An acidic surface broken by hydrophobic patches poses a chemical problem: a binder must cover the nonpolar side chains without stripping water from carboxylates that it cannot pair. The target here is an antitoxin, possibly a single domain of it, and the binder is an antibody Fv. Every structure and outcome below is a computed prediction, with no experimental measurement behind it.

Target: MIAANYSEFRKELKGYLDSVELNNETLIIKRGSGKGAVLISLEEYNSIMETLHLLSSKKNAQRLYESIEQMQSGNTIQSNLVEE

Starting Fv: VH: EVQLLESGGGLVQPGGSLRLSCAASGFILLLFYISWVRQAPGKGLEWVSSINGALGTTYYADSVKGRFTISRDNSKNTLYLQMNSLRAEDTAVYYCARGLDGILTAGRSFGVWGQGTTVTVSS VL: QAVLTQPASLSASPGASASLTCTLRSGIRVKFQSIYWYQQKPGSPPQYLLRYFSDSTKQQGSGVPSRFSGSKDASANAGILLISGLQSEDEADYYCMIVHNNRVVFGGGTKLTVL

Predicted complex (target, then binder):
Amino acid sequence: MIAANYSEFRKELKGYLDSVELNNETLIIKRGSGKGAVLISLEEYNSIMETLHLLSSKKNAQRLYESIEQMQSGNTIQSNLVEE
Amino acid sequence: EVQLLESGGGLVQPGGSLRLSCAASGFILLLFYISWVRQAPGKGLEWVSSINGALGTTYYADSVKGRFTISRDNSKNTLYLQMNSLRAEDTAVYYCARGLDGILTAGRSFGVWGQGTTVTVSS
Amino acid sequence: QAVLTQPASLSASPGASASLTCTLRSGIRVKFQSIYWYQQKPGSPPQYLLRYFSDSTKQQGSGVPSRFSGSKDASANAGILLISGLQSEDEADYYCMIVHNNRVVFGGGTKLTVL
């Protein structure tokens, strides 16, 4: 996560937007004490929205939780196989 | 604990195909970019491909585009690299690597590395 | 015109400091790049050391000693890895990396010898 104040962001608009969009950065634009905005890429935004969509139903959230537990169990089994 | 284990390496003739796997443990593939990075004998590191775990969006180095396909199976927490039309210059150790943080920050960096699997392309 | 250029080798004495450079190609401004650094010892996978964007935006890898630090030289268009208080275990290959135009690019690596 990178940061710029408002004046620096305005001066270097293209550079900061390219950093967010093409260089995999997240930018905080500081505008004062406790004030500002966060810029994320469209890909990051879509990733967040997809994750929230998947978690928005109890059924999907339960399936995700079960997948996490299955992977943790499978990880233990797979780790044992690796060690053997 | 967070671990990555590559498999599927071997000896193959030029023009052949091979599929690599990377079993992930201790984290959810869905939440990360996961990547393949290779290293030819005595050479430096070369990024091969990355996938967004949530969206399935893929990125490829120009040297492999059209020949290699990255994919993942979130239910098995496993990353794959299908390698077709293999060439001698594809000979390398292939590492699986996970981003430092989740998708929101520095996702295509390499915080966790596997041990690697060796691919040899030779007549 | 390599995207990232690193010197092939560097030697330094135990207890001294080593300054490893990573020069970006003309047209890529170091100001807008996070510079990632990796250490690789023979027979082992690479390990993440640190990321440097600015003094206010940087990250040390887990378990990486504070004697490893990052910086930038804007006039040289370069990232810098500084290793102070060199120890024999710091002998390794060091790679810089950036994400640029949705691609990951490594430097050619620097072999650090501690003599």

Binder residues carry H: or L: for the heavy or light chain, each numbered sequentially, and target residues have no prefix. Each candidate is made from the template, the best design so far.

In H:Y33K/L:F53W/L:T57S, predicted binding is stronger than in the starting design. In CDR-H1, H:K33 trades tyrosine's hydrogen bond and packing with E43 for a salt bridge to E44. In CDR-L2, both new residues still rest on I2, while the larger L:W53 reaches E25 and L:S57 hydrogen-bonds to the M1 backbone. Charge pairing and wider coverage may both help. This becomes the template.

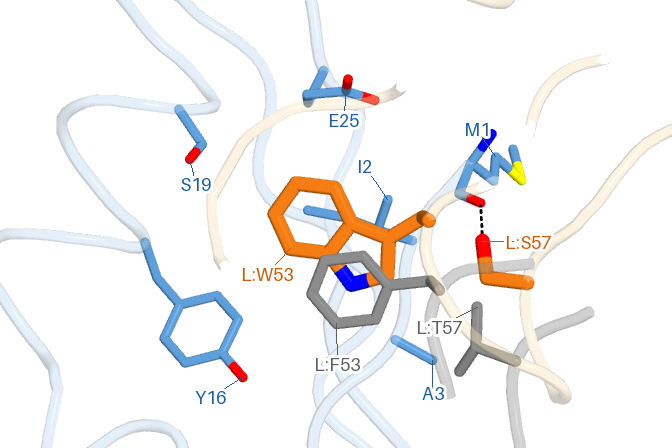
L:F53W/L:T57S near M1, I2 and E25, with old side chains gray, new ones orange and target residues blue. Only one of the repeated predictions is pictured each time, with dashes for its possible hydrogen bonds; only those that persist from model to model count as bonds in the text.

H:Y59F/L:F32Y/L:V99G is expected to make the binder far inferior to the template. No reliable bound structure emerges, so only the old contacts offer clues. H:Y59 loses the hydroxyl that bonds to E43, L:V99 loses the side chain covering N23 and N24, and L:F32 gains a hydroxyl that may fit poorly against E12, G15 and Y16.

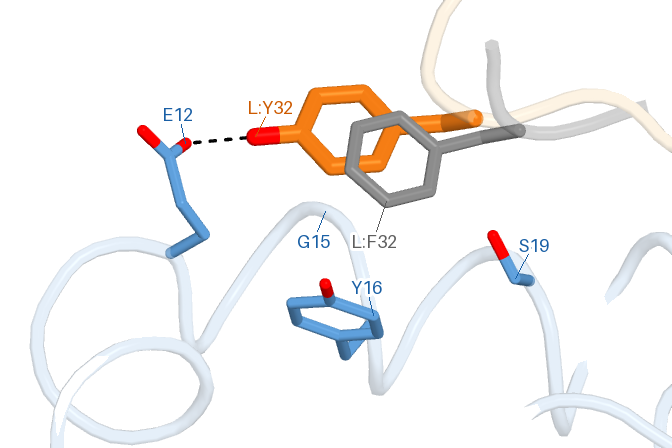
L:F32Y beside E12, G15, Y16 and S19.

Candidate H:L55G/L:W53F performs like the template in the prediction. Glycine gives up CDR-H2 packing on N46, S47 and E50, while phenylalanine keeps I2 but releases E25. Neither larger side chain seems essential, but a tie leaves the template unchanged.

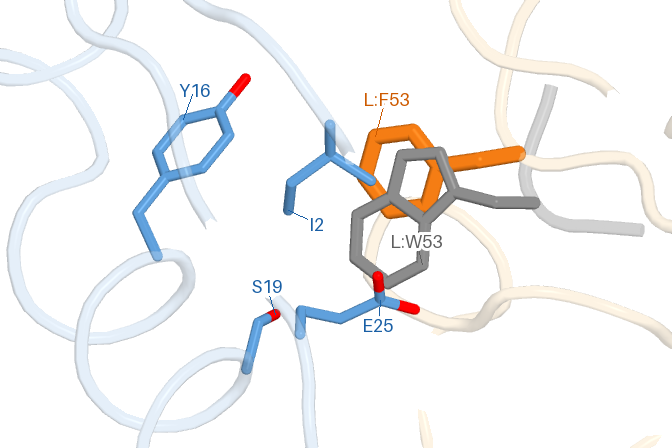
L:W53F beside I2 and E25.

For H:G26F/H:A106N/L:F32N, predicted affinity is far lower, and the binder cannot be placed with confidence. In the template, H:G26 grazes M71, H:A106 meets N24, and L:F32 of CDR-L1 lies over G15. Glycine leaves room on a helix for a flat ring, which a small polar asparagine probably replaces poorly.

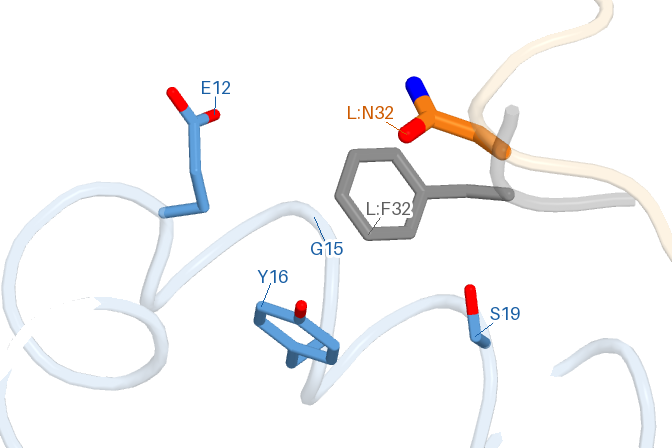
L:F32N with E12, G15 and Y16.

In H:F27T/L:R29A/L:S34Q, modelled binding is weaker. CDR-L1 loses the L:R29 salt bridge to E12 and the L:S34 hydrogen bond to E25, whereas H:F27 has only a glancing contact with M71 to lose. Leaving those carboxylates without their partners is the likelier cost.

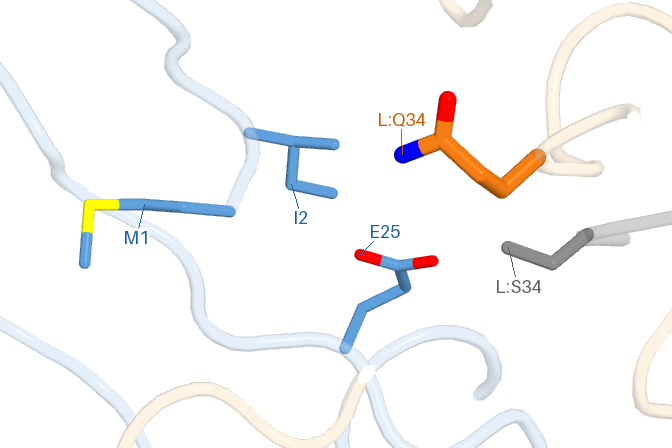
L:S34Q near M1, I2 and E25.

H:F27T/H:L30V/H:G107S is predicted to leave the binder on par with the template. The shorter H:V30 no longer reaches L54 or L81, and the other positions stay marginal, near M71 and N24. This CDR-H1 packing appears dispensable.

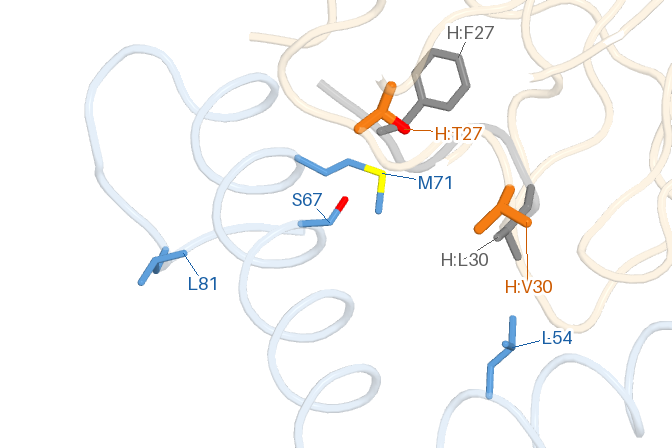
H:L30V/H:F27T near L54, M71 and L81.

Candidate H:R108S/H:S109P/L:S57I matches the template in computed binding. H:R108 lets go of N24, and the proline makes no lasting contact. Isoleucine cannot keep serine's bond to M1 but covers I2 and A3, while L:R51 gains a salt bridge to E25. Gains and losses may cancel.

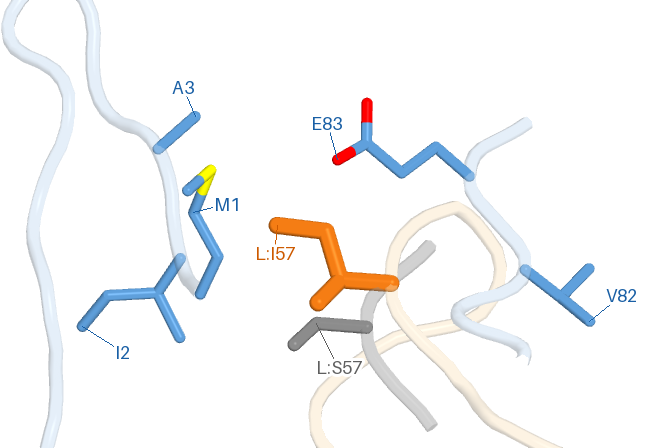
L:S57I beside M1, I2 and A3.

For H:F27K/H:K33R/L:R51Y, predicted affinity is similar. H:R33 keeps the positive charge yet loses the E44 salt bridge, so charge alone does not secure that pairing. The framework residue L:Y51 takes over the M1 backbone bond from L:S57, and H:K27 stays peripheral, brushing I68.

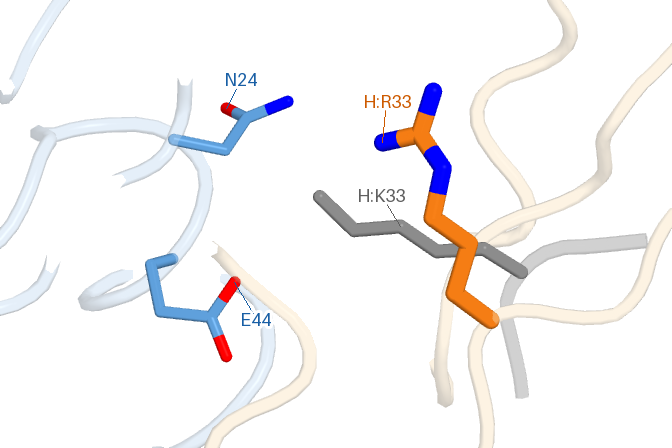
H:K33R with N24 and E44.

In H:T57R/H:A106Y/L:F32Q, expected binding is far weaker, with no dependable complex to inspect. Bulky residues replace small ones that sit against E43 and N24, and a flexible amide replaces the L:F32 ring. Crowding, lost aromatic packing or both could be responsible.

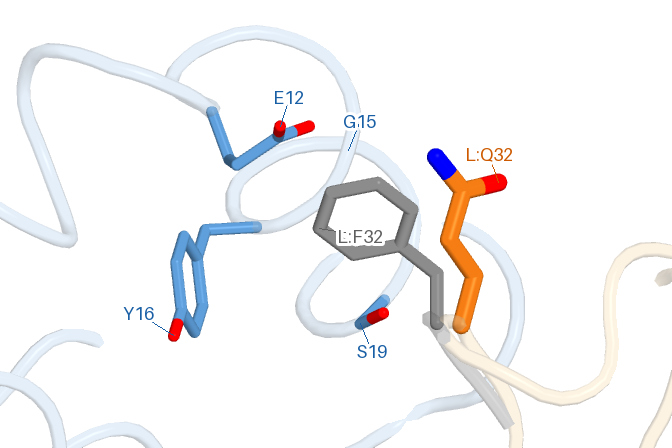
L:F32Q beside E12, G15 and Y16.

H:I103V/H:S109P/L:S54N is predicted to make the binder superior to the template. In CDR-H3, H:I103 lies against T51, whereas H:V103 packs against E44 and forms a backbone hydrogen bond with it. Neither H:P109 nor L:N54 steadily touches the target. A smaller side chain and a restrictive proline may reseat the loop, though their effects are not separated. All three mutations carry forward.

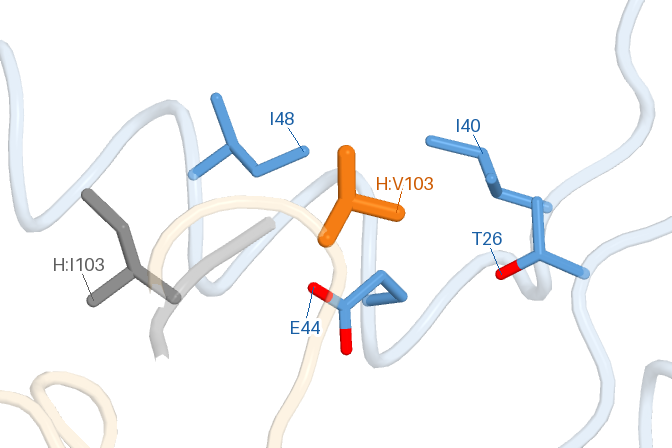
H:I103V near T26, E44 and I48, with the old binder laid onto the new pose.

Candidate H:D101K/H:R108Y performs like the new template in the model. H:K101 turns a faint contact with N24 into a backbone hydrogen bond, H:Y108 stays clear of the target, and H:Y59 loses its packing on E43. The added lysine finds no salt bridge despite the acidic surface.

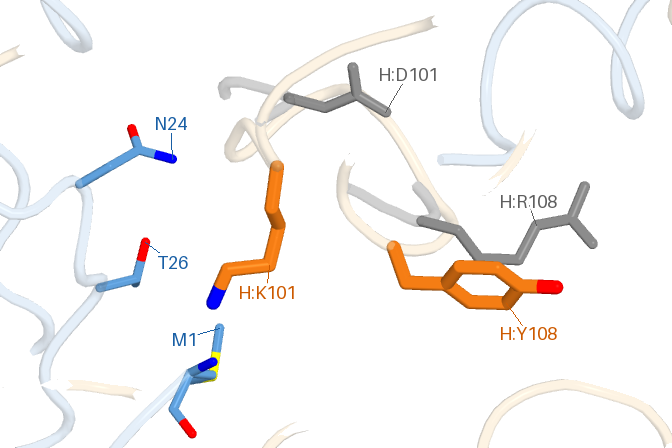
H:D101K/H:R108Y with M1, N24 and T26.

For H:D101E/L:S57K/L:N101H, computed affinity is lower. H:E101 still only skims N24, and L:H101 preserves the main-chain bond to L22. L:K57 exchanges the M1 bond for contact with A3, and H:I28 leaves M71. Since L:S57I makes the same exchange in a candidate that ties, the contacts do not fully explain this decline.

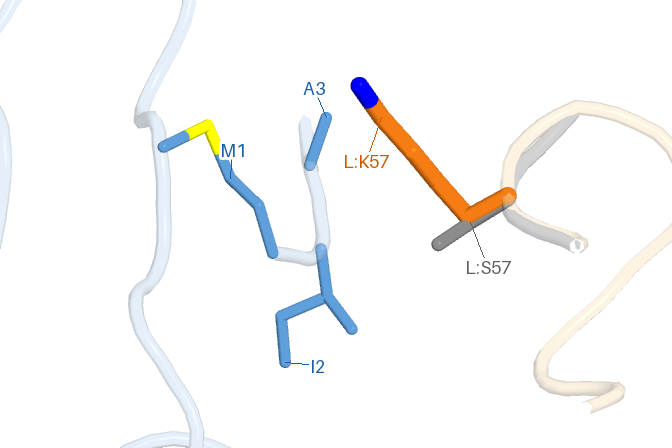
L:S57K beside M1, I2 and A3.

In H:I28M/L:F32N, predicted binding is far weaker. H:M28 retains L64 and I68 but loses M71. L:N32 keeps just a backbone bond to S19, giving up the N23 bond and the packing on E12, G15 and Y16. The salt bridges from L:R29 to E12 and L:K31 to E8 also vanish, suggesting that the ring positions its whole loop.

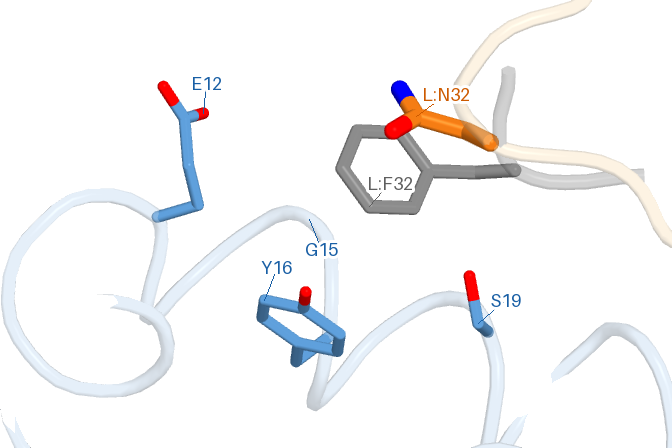
L:F32N near G15, Y16 and S19.

H:G99I/H:R108Y is expected to make the binder superior, and becomes the template. Neither CDR-H3 position holds a stable target contact before or after. Elsewhere, H:K33 gains a hydrogen bond to N24 and recovers its E44 salt bridge, while H:L55 adds a backbone bond to S47. The benefit seems indirect, perhaps through loop shape. The earlier tie involving H:R108Y points toward H:G99I without isolating it.

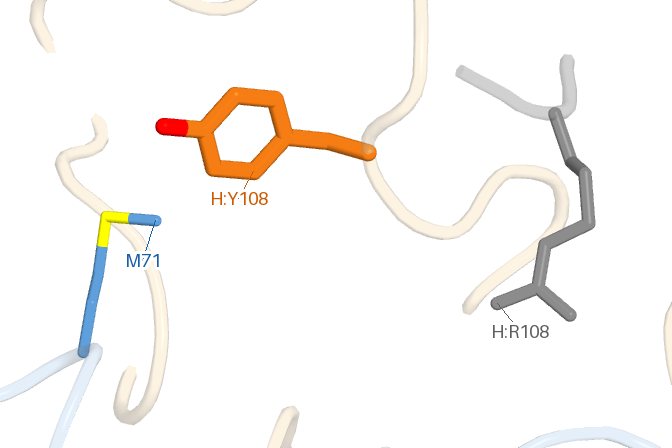
H:R108Y and M71, with the old binder laid onto the new pose.

Candidate H:A54L/H:L55V/L:S34V greatly underperforms the template in the prediction. H:L54 extends to the target's L54 and H:V55 stays on N46 and S47, but both positions lose their backbone bonds to S47. L:V34 puts a nonpolar group against E25 in place of a hydrogen bond. The new hydrophobic contact apparently cannot repay these polar losses.

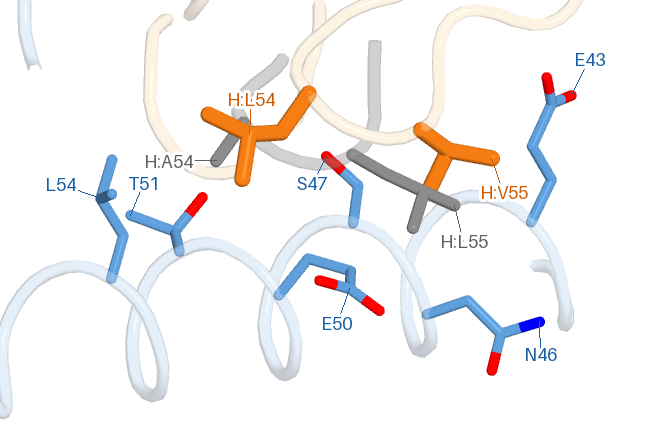
H:A54L/H:L55V near N46, S47, E50, T51 and L54.

For H:G53Y/H:V103R/H:Y108L, predicted affinity is far lower. Where glycine only brushes S47, H:Y53 packs against it and bonds to E44. H:R103 reaches M1 and I40 but leaves I48, and H:L108 grazes M71. The CDR-H2 backbone bonds to S47 disappear again, so the added bulk may displace that loop.

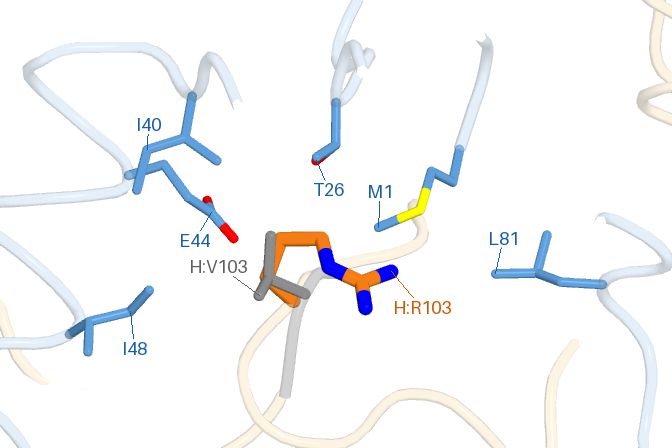
H:V103R among M1, T26, I40, E44 and I48.

In H:I28L/H:D101R, modelled binding is about as strong as in the template, which is retained. H:L28 keeps L64 and S67 but loses I68. H:R101 preserves the backbone bond to N24, a contact that seems indifferent to side-chain charge.

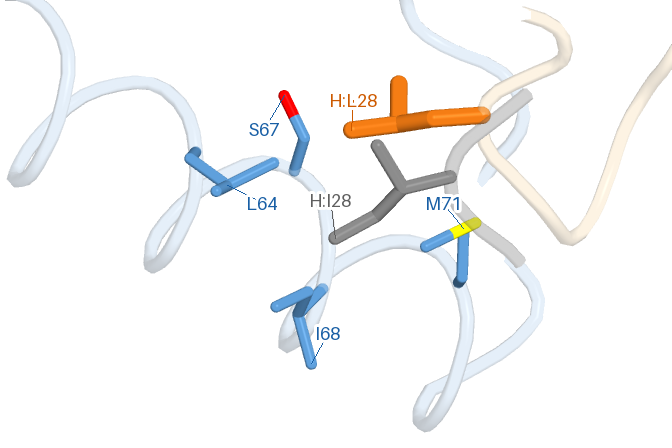
H:I28L beside L64, S67 and I68.

The best design overall is H:Y33K/H:G99I/H:I103V/H:R108Y/H:S109P/L:F53W/L:S54N/L:T57S. It is predicted to bind far better than the start, with a confidently modelled interface.

Final Fv: VH: EVQLLESGGGLVQPGGSLRLSCAASGFILLLFKISWVRQAPGKGLEWVSSINGALGTTYYADSVKGRFTISRDNSKNTLYLQMNSLRAEDTAVYYCARILDGVLTAGYPFGVWGQGTTVTVSS VL: QAVLTQPASLSASPGASASLTCTLRSGIRVKFQSIYWYQQKPGSPPQYLLRYWNDSSKQQGSGVPSRFSGSKDASANAGILLISGLQSEDEADYYCMIVHNNRVVFGGGTKLTVL

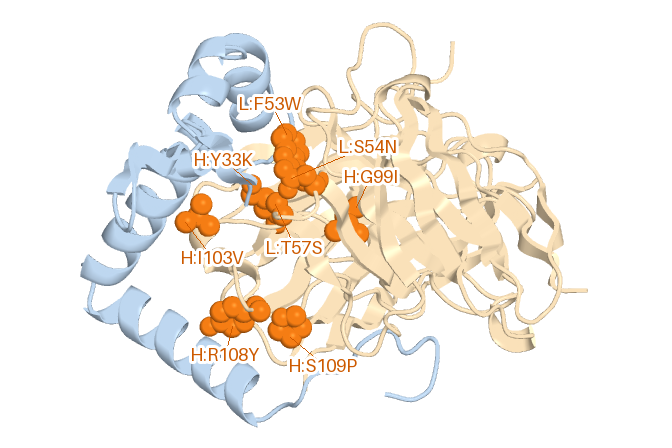
The final complex, with the target pale blue, the binder pale orange and side chains that differ from the start as orange spheres.

For this target, the predictions favor keeping L:F32 over G15 and Y16. Every candidate that replaces it, even with tyrosine, fares far worse, although each carries other mutations. They also favor well-placed partners for the glutamates: basic L:R29 and L:K31 for E12 and E8, H:K33 for E44, and the hydroxyls of L:S34 and H:Y59 for E25 and E43. Aliphatic residues suit the nonpolar patches, with H:V103 and H:L104 on I48 and H:I28 on L64.

Small side chains at H:G53 and H:A54 appear to let CDR-H2 approach S47, and CDR-H3 residues outside the interface may help by shaping their loop. The predictions give no clear reward for unpaired positive charge, and they argue against stripping glutamates of their polar partners or adding bulk beside the helix that carries E44 and S47.